User: The target is a Eubacteriales protein containing a dinitrogenase iron-molybdenum cofactor biosynthesis domain, and the sequence may cover just one domain.

Target: MKFRIAMASSNGAEVDLHFGHANEFQIYEIDGEAHHFVESRYTRPCCQHQSHSASRFDKVIELLSDCEAIFVSQIGGGAADYLISKGIRVFEAPYRIDEVLQITLEQGLLDTRERP

Starting nanobody: EVQLQASGGGFVQPGGSLRLSCAASGYSPSYPLMGWFRQAPGKEREFVSAISLLQVGKTYYADSVKGRFTISRDNSKNTVYLQMNSLRAEDTATYYCAPVRSRDDLYNLGKIEYWGQGTQVTVSS

A model of the two together, with the target as the first chain:
Amino acid sequence: MKFRIAMASSNGAEVDLHFGHANEFQIYEIDGEAHHFVESRYTRPCCQHQSHSASRFDKVIELLSDCEAIFVSQIGGGAADYLISKGIRVFEAPYRIDEVLQITLEQGLLDTRERP
Amino acid sequence: EVQLQASGGGFVQPGGSLRLSCAASGYSPSYPLMGWFRQAPGKEREFVSAISLLQVGKTYYADSVKGRFTISRDNSKNTVYLQMNSLRAEDTATYYCAPVRSRDDLYNLGKIEYWGQGTQVTVSS
């Protein structure tokens, strides 16, 4: 089963961006226990120019519309609740991307068959 | 090495409430879950509730406590809480918090590597 995830990362090595300031996402494709980097995607941070509305979150959702999960260093409760309400899994994982990938795959944290 | 401190236990009448706290230090991403477990005298330790430390909003409950207990987390204090409402005599136990590597380990307690000191909860009429 193939699916995509987005890592908010400025350096390609760590999940280091807060959701509100995230301007760069590293996209990974997951295929069973295997994974590979796909591409980087860029956007304007939601806090620039005083834009904090739900429409700003919708632009990130559209940018990441092929992703089932987003990984950030930190996210506010309102933004997290909104993303979750739109069917996106939200992770706060301020660690190395390779470590985060290993842990989430080994522990089955992204199993799409198990829906609450 | 993760160090754990469970607290908040006490005596309460049936129908009462208690809030347990688990303060953890040395958390590692290798332990994506924090779980509450309990053990009554003469019984095996059992799963009560768990919360993901990675996936926002992901919680787990044993069937026996669903609707009565609520697990939550305070990010600013690295503390996990267990709010226990509508307490019953059968909830009497020593409660432990533990870091957990896998969802499956919630029901395979031999895999739990670290146990903190427990806190006693006694529900008595």

Where does the nanobody sit?

Expert: It covers the target's strand around V90 to E92, neighboring helices and the C-terminal tail. Its CDR2 forms backbone hydrogen bonds with the strand, CDR1 rests against target Y95, E99, I103 and L109, and CDR3 reaches E114. Numbering is sequential along each chain, with no antibody scheme. All structures and binding effects here are predictions, not measurements.

User: The first design is Y27V+Q55E. Binder Y27 grazes target Y95, and Q55 lies against target F91. Does this weaken or strengthen the association?

Expert: It greatly strengthens the predicted association and becomes the baseline. V27 has no lasting contact, while E55 keeps F91 and adds a salt bridge to target R89. Binder Y107 also settles against target P116. The charge pair is a plausible cause, though the two swaps are not separated.

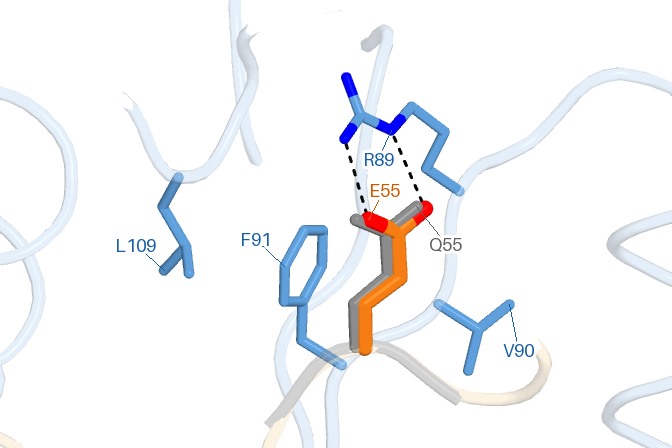
Q55E beside target R89 and F91, with the old side chain gray, the new one orange and target residues blue. The close-ups each come from a single predicted structure, whose polar contacts are dashed; a bond that most other predictions lack is treated as absent in the text.

User: Binder L54 shares a backbone hydrogen bond with target E92 and touches A93 and L109. Does L54W make the binder less effective?

Expert: No, it is predicted to be more effective, and this is the new baseline. W54 keeps those contacts and extends to target Y95, V100 and I103. The broad indole probably covers this largely hydrophobic patch more fully than leucine. Elsewhere, binder P29 loses target I103, and framework R73 gains a salt bridge to E92.

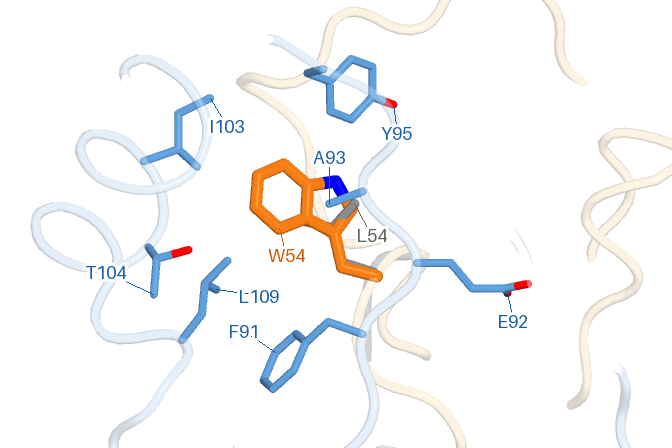
L54W among target A93, Y95, I103 and L109.

User: Binder D104, in CDR3, has no stable target contact. Is D104R an improvement?

Expert: No, predicted binding is neither better nor worse, so the baseline stays. R104 reaches target P116, while binder R73 loses its salt bridge. These changes may offset each other, or both may matter little.

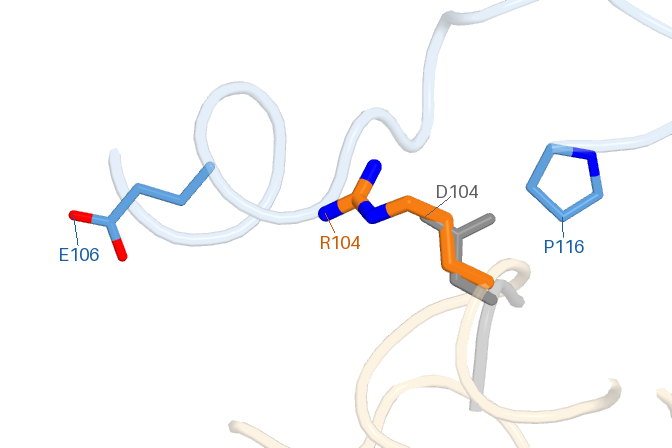
D104R with target E106 and P116.

User: Binder W54 covers the hydrophobic patch, and R103 rests on target E114. Does W54F+R103E weaken or strengthen binding?

Expert: It weakens modelled binding and is not kept. F54 retains the backbone bond, Y95 and L109 but loses target A93, V100 and I103. E103 has no settled contact. Reduced coverage or an acid near target E114 could each contribute.

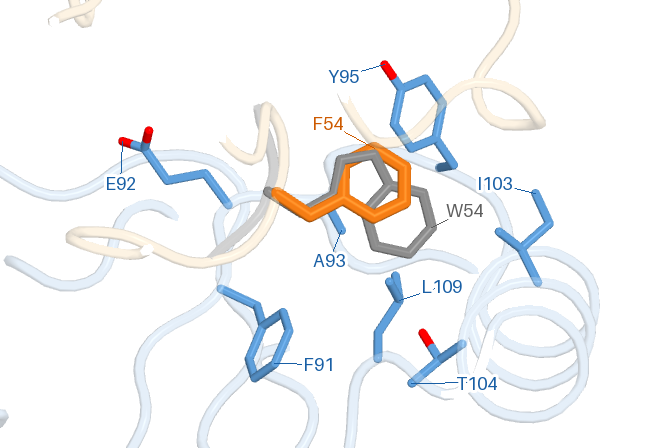
W54F among target A93, Y95, I103 and L109.

User: Neither binder V100 nor D104 touches the target consistently. Does V100A+D104R make the binder less effective?

Expert: No, it is computed to be about equally effective, and the baseline stands. Neither new side chain finds a steady partner, which may explain the indifference. Binder R73 again loses its salt bridge without an evident penalty.

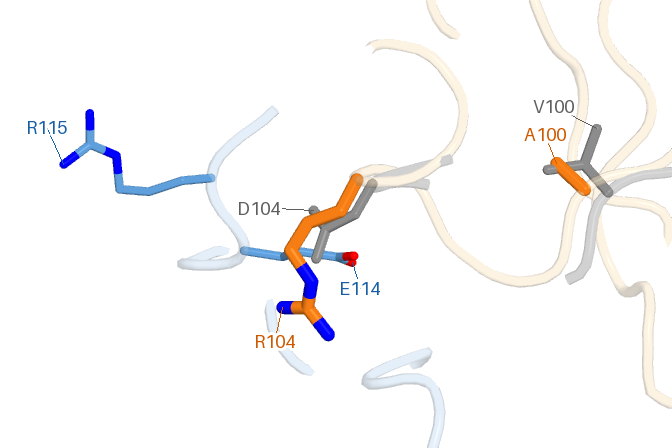
V100A+D104R with target E114 and R115.

User: Is W54F alone an improvement, replacing the indole that spans target A93, Y95, V100, I103 and L109?

Expert: No, it is a predicted regression, so W54 stays. F54 again loses target A93, V100 and I103, although binder P29 regains I103. An aromatic ring alone seems insufficient, and tryptophan's size probably matters. This swap could also account for the decline with W54F+R103E.

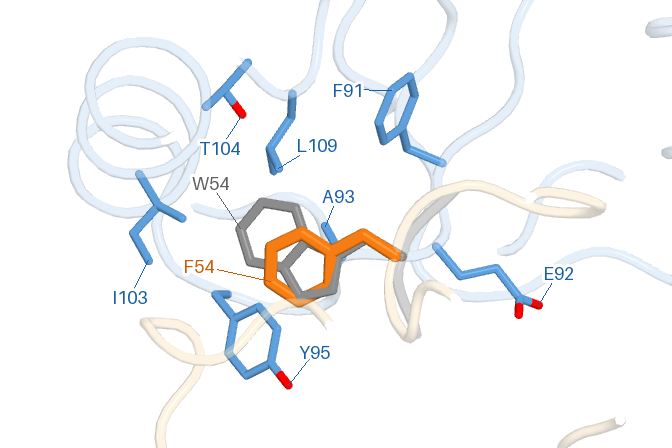
W54F beside target E92, Y95, I103 and L109.

User: Binder P29 touches target Y95 and E99, E55 meets R89 and F91, and K58 has no regular partner. Does P29W+E55I+K58H weaken or strengthen the association?

Expert: It weakens the predicted association sharply and is dropped. No reliable binding pose emerges, so the new contacts are unknown. Crowding at position 29 or removal of the charge at 55 might be responsible, but no single swap can be blamed.

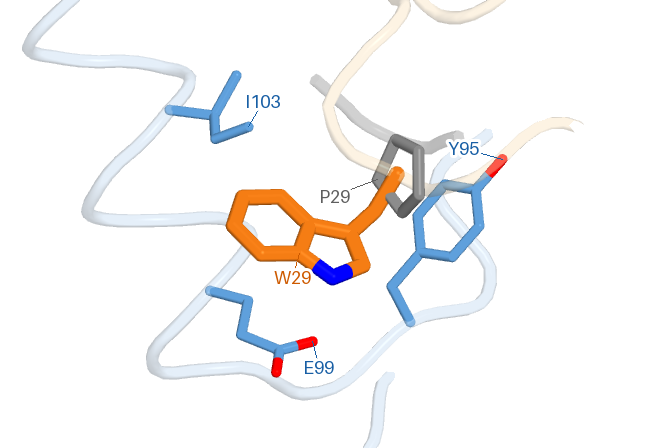
P29W with target Y95, E99 and I103.

User: Binder E55 pairs with target R89, R103 touches E114, and Y107 lies on P116. Does E55F+R103K+Y107L make the binder less effective?

Expert: Yes, it is expected to be less effective, and the baseline holds. F55 lies against R89 and F91 but cannot form a salt bridge. K103 only brushes E114, and L107 loses P116. Any of these losses could contribute.

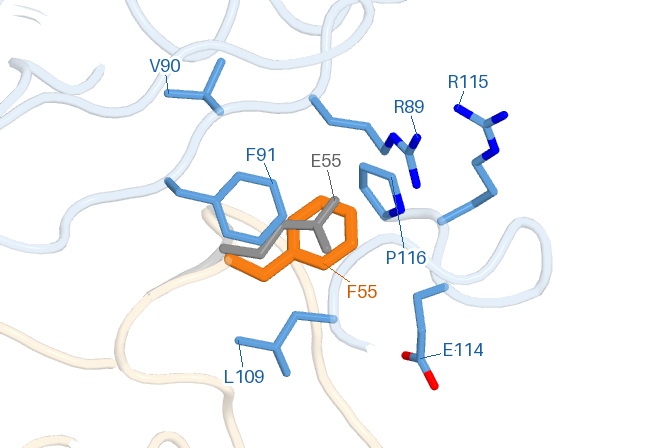
E55F with target R89, F91 and tail residues E114 to P116.

User: Binder S102 just reaches target Q107, while binder V100 and D104 lack steady contacts. Is V100A+S102N+D104R an improvement?

Expert: Yes, it is a predicted improvement, and all three swaps enter the baseline. N102 lies against Q107 and hydrogen bonds to it, A100 remains without a partner, and R104 grazes target P116. Since V100A+D104R was neutral, S102N makes the difference in this background. Its longer side chain, ending in an amide, probably reaches Q107 better than serine.

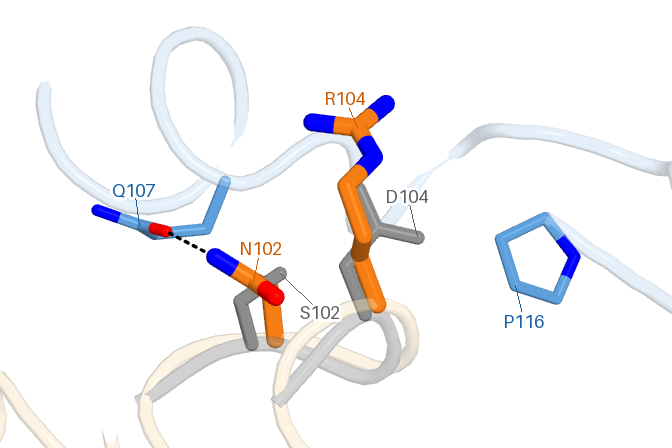
S102N and D104R with target Q107 and P116.

User: Binder R103 now hydrogen bonds to the backbone of target R113 and E114 and lies along E114, R115 and P116. Does R103S weaken or strengthen binding?

Expert: It does neither in the predictions, so R103 stays. S103 keeps only a faint contact with P116. The arginine's contacts apparently add little, perhaps because the end of the target chain is mobile.

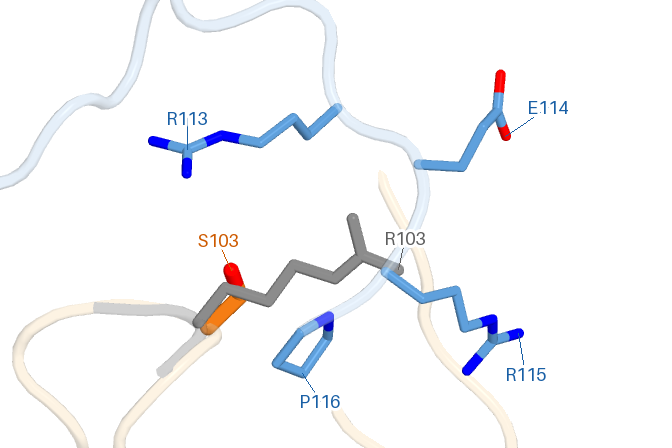
R103S beside target R113 to P116.

User: Binder E55 meets target R89 and F91, and R103 runs along the tail. Does E55V+R103Y make the binder less effective?

Expert: Yes, it is modelled as far less effective and is not kept. V55 touches F91 without the salt bridge, and Y103 touches only P116. Binder W54 gains F91, but V56 loses target A80 and N102 loses Q107. Because serine is tolerated at 103, suspicion falls on E55V, though the bulky tyrosine could also disturb CDR3.

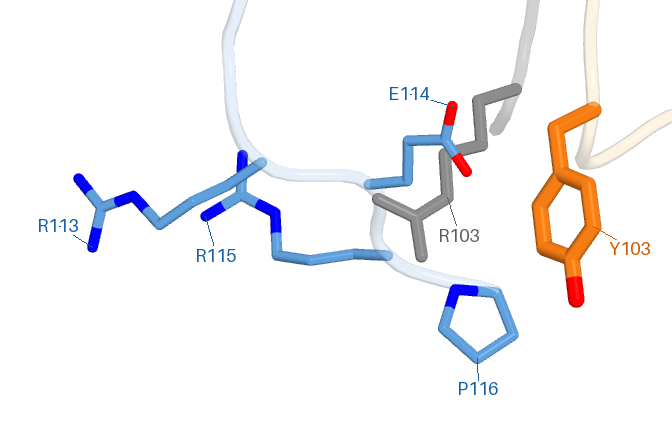
R103Y beside target R113 to P116.

User: Binder W54 covers its patch, E55 pairs with target R89, and R101 skims Q107. Is W54F+E55W+R101H an improvement?

Expert: No, it is a large predicted regression, and the baseline is unchanged. The pose is too uncertain to describe contacts. W54F is unfavorable alone, and replacing the neighboring acid with a bulky ring may compound that. The effect of R101H is unknown.

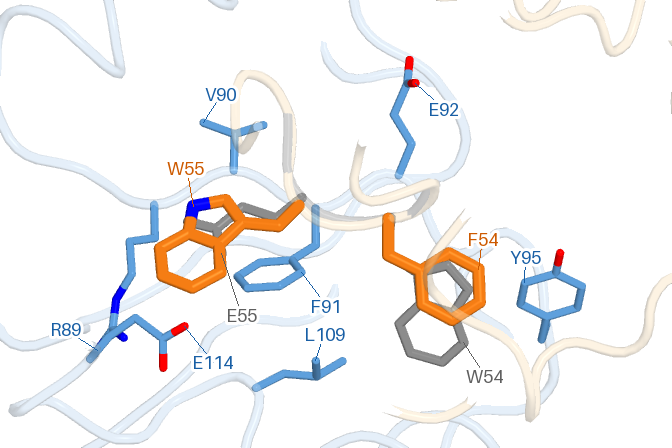
W54F and E55W with target R89, F91, Y95 and L109.

User: Binder P29 rests against target Y95 and E99. Does P29A weaken or strengthen the association?

Expert: It does neither, by prediction, and P29 stays. A29 keeps Y95 but loses E99, and binder R103 no longer packs against target E114. A small side chain seems sufficient here, without proline's ring.

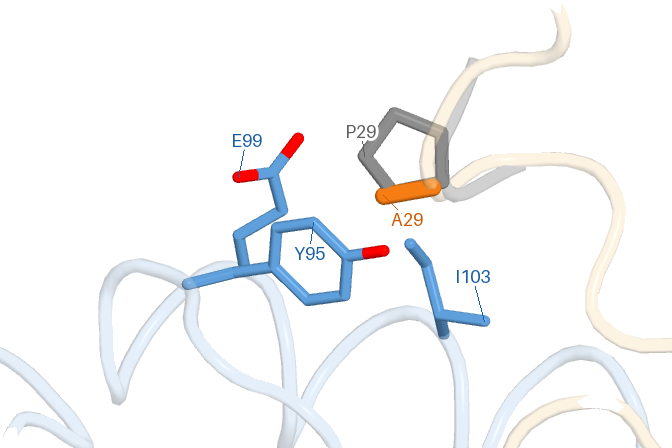
P29A with target Y95, E99 and I103.

User: Binder W54 reaches target A93, Y95, V100, I103 and L109. Does W54L make this baseline less effective?

Expert: Yes, it is predicted to be less effective, so W54 remains. L54 keeps just A93 and the backbone bond to E92. Binder P29 shifts from target E99 to I103, R73 loses its salt bridge, and N102 no longer packs against Q107. Like phenylalanine, leucine appears too small to cover the patch.

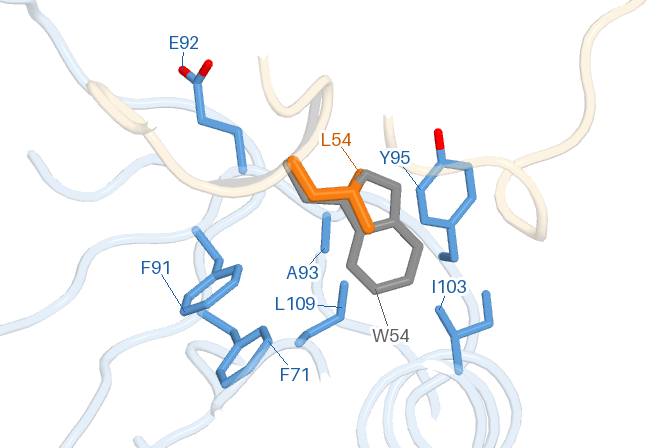
W54L among target A93, Y95, I103 and L109.

User: Binder R104 only grazes target P116. Is R104W an improvement?

Expert: No, computed binding is neither better nor worse, and the baseline stays. W104 lies against target D111 and P116. Binder R103 gains a salt bridge to D111, but comes near the like-charged R113 and stops packing against E114 and R115. These rearrangements may cancel, or simply carry little weight.

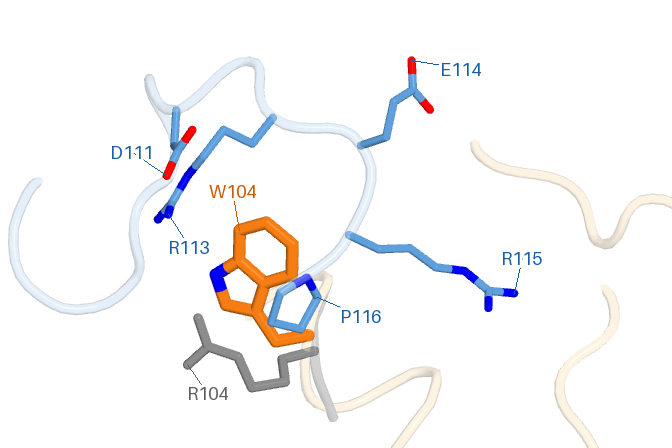
R104W with target D111 and R113 to P116.

User: Which design is best overall, and what does this target want?

Expert: The best is Y27V+L54W+Q55E+V100A+S102N+D104R. It is predicted to bind far better than the start, with a confidently modelled interface.

Final sequence: EVQLQASGGGFVQPGGSLRLSCAASGVSPSYPLMGWFRQAPGKEREFVSAISLWEVGKTYYADSVKGRFTISRDNSKNTVYLQMNSLRAEDTATYYCAPARNRRDLYNLGKIEYWGQGTQVTVSS

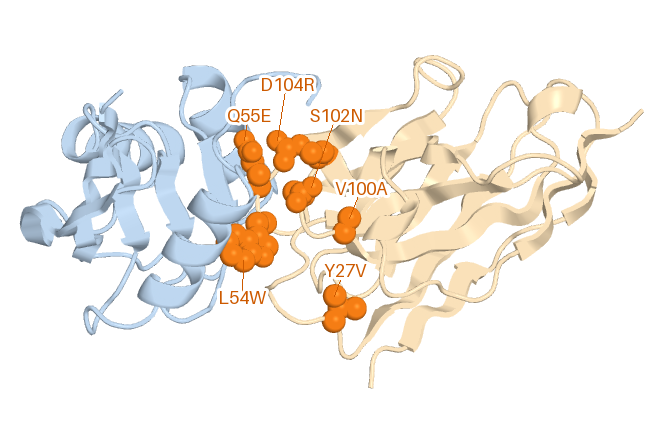
The final complex, with the target pale blue, the binder pale orange and side chains that differ from the start as orange spheres.

The predictions favor an interface centered on CDR2, where binder W54 and V56 make backbone hydrogen bonds to target E92 and V90. Position 54 wants tryptophan across target A93, Y95, V100, I103 and L109. V56 adds hydrophobic contact with target A80 and I84, though it is never varied. An acid at 55 appears to suit target R89, but every swap there comes with others. In CDR3, asparagine at 102 is favored as a partner for target Q107.

Binder position 29 accepts proline or alanine, 103 arginine or serine, and 104 acidic, basic or aromatic side chains, so extra contacts with the target's tail bring no evident predicted gain. The predictions argue against shrinking W54 and, less conclusively, against replacing E55 with a hydrophobic residue.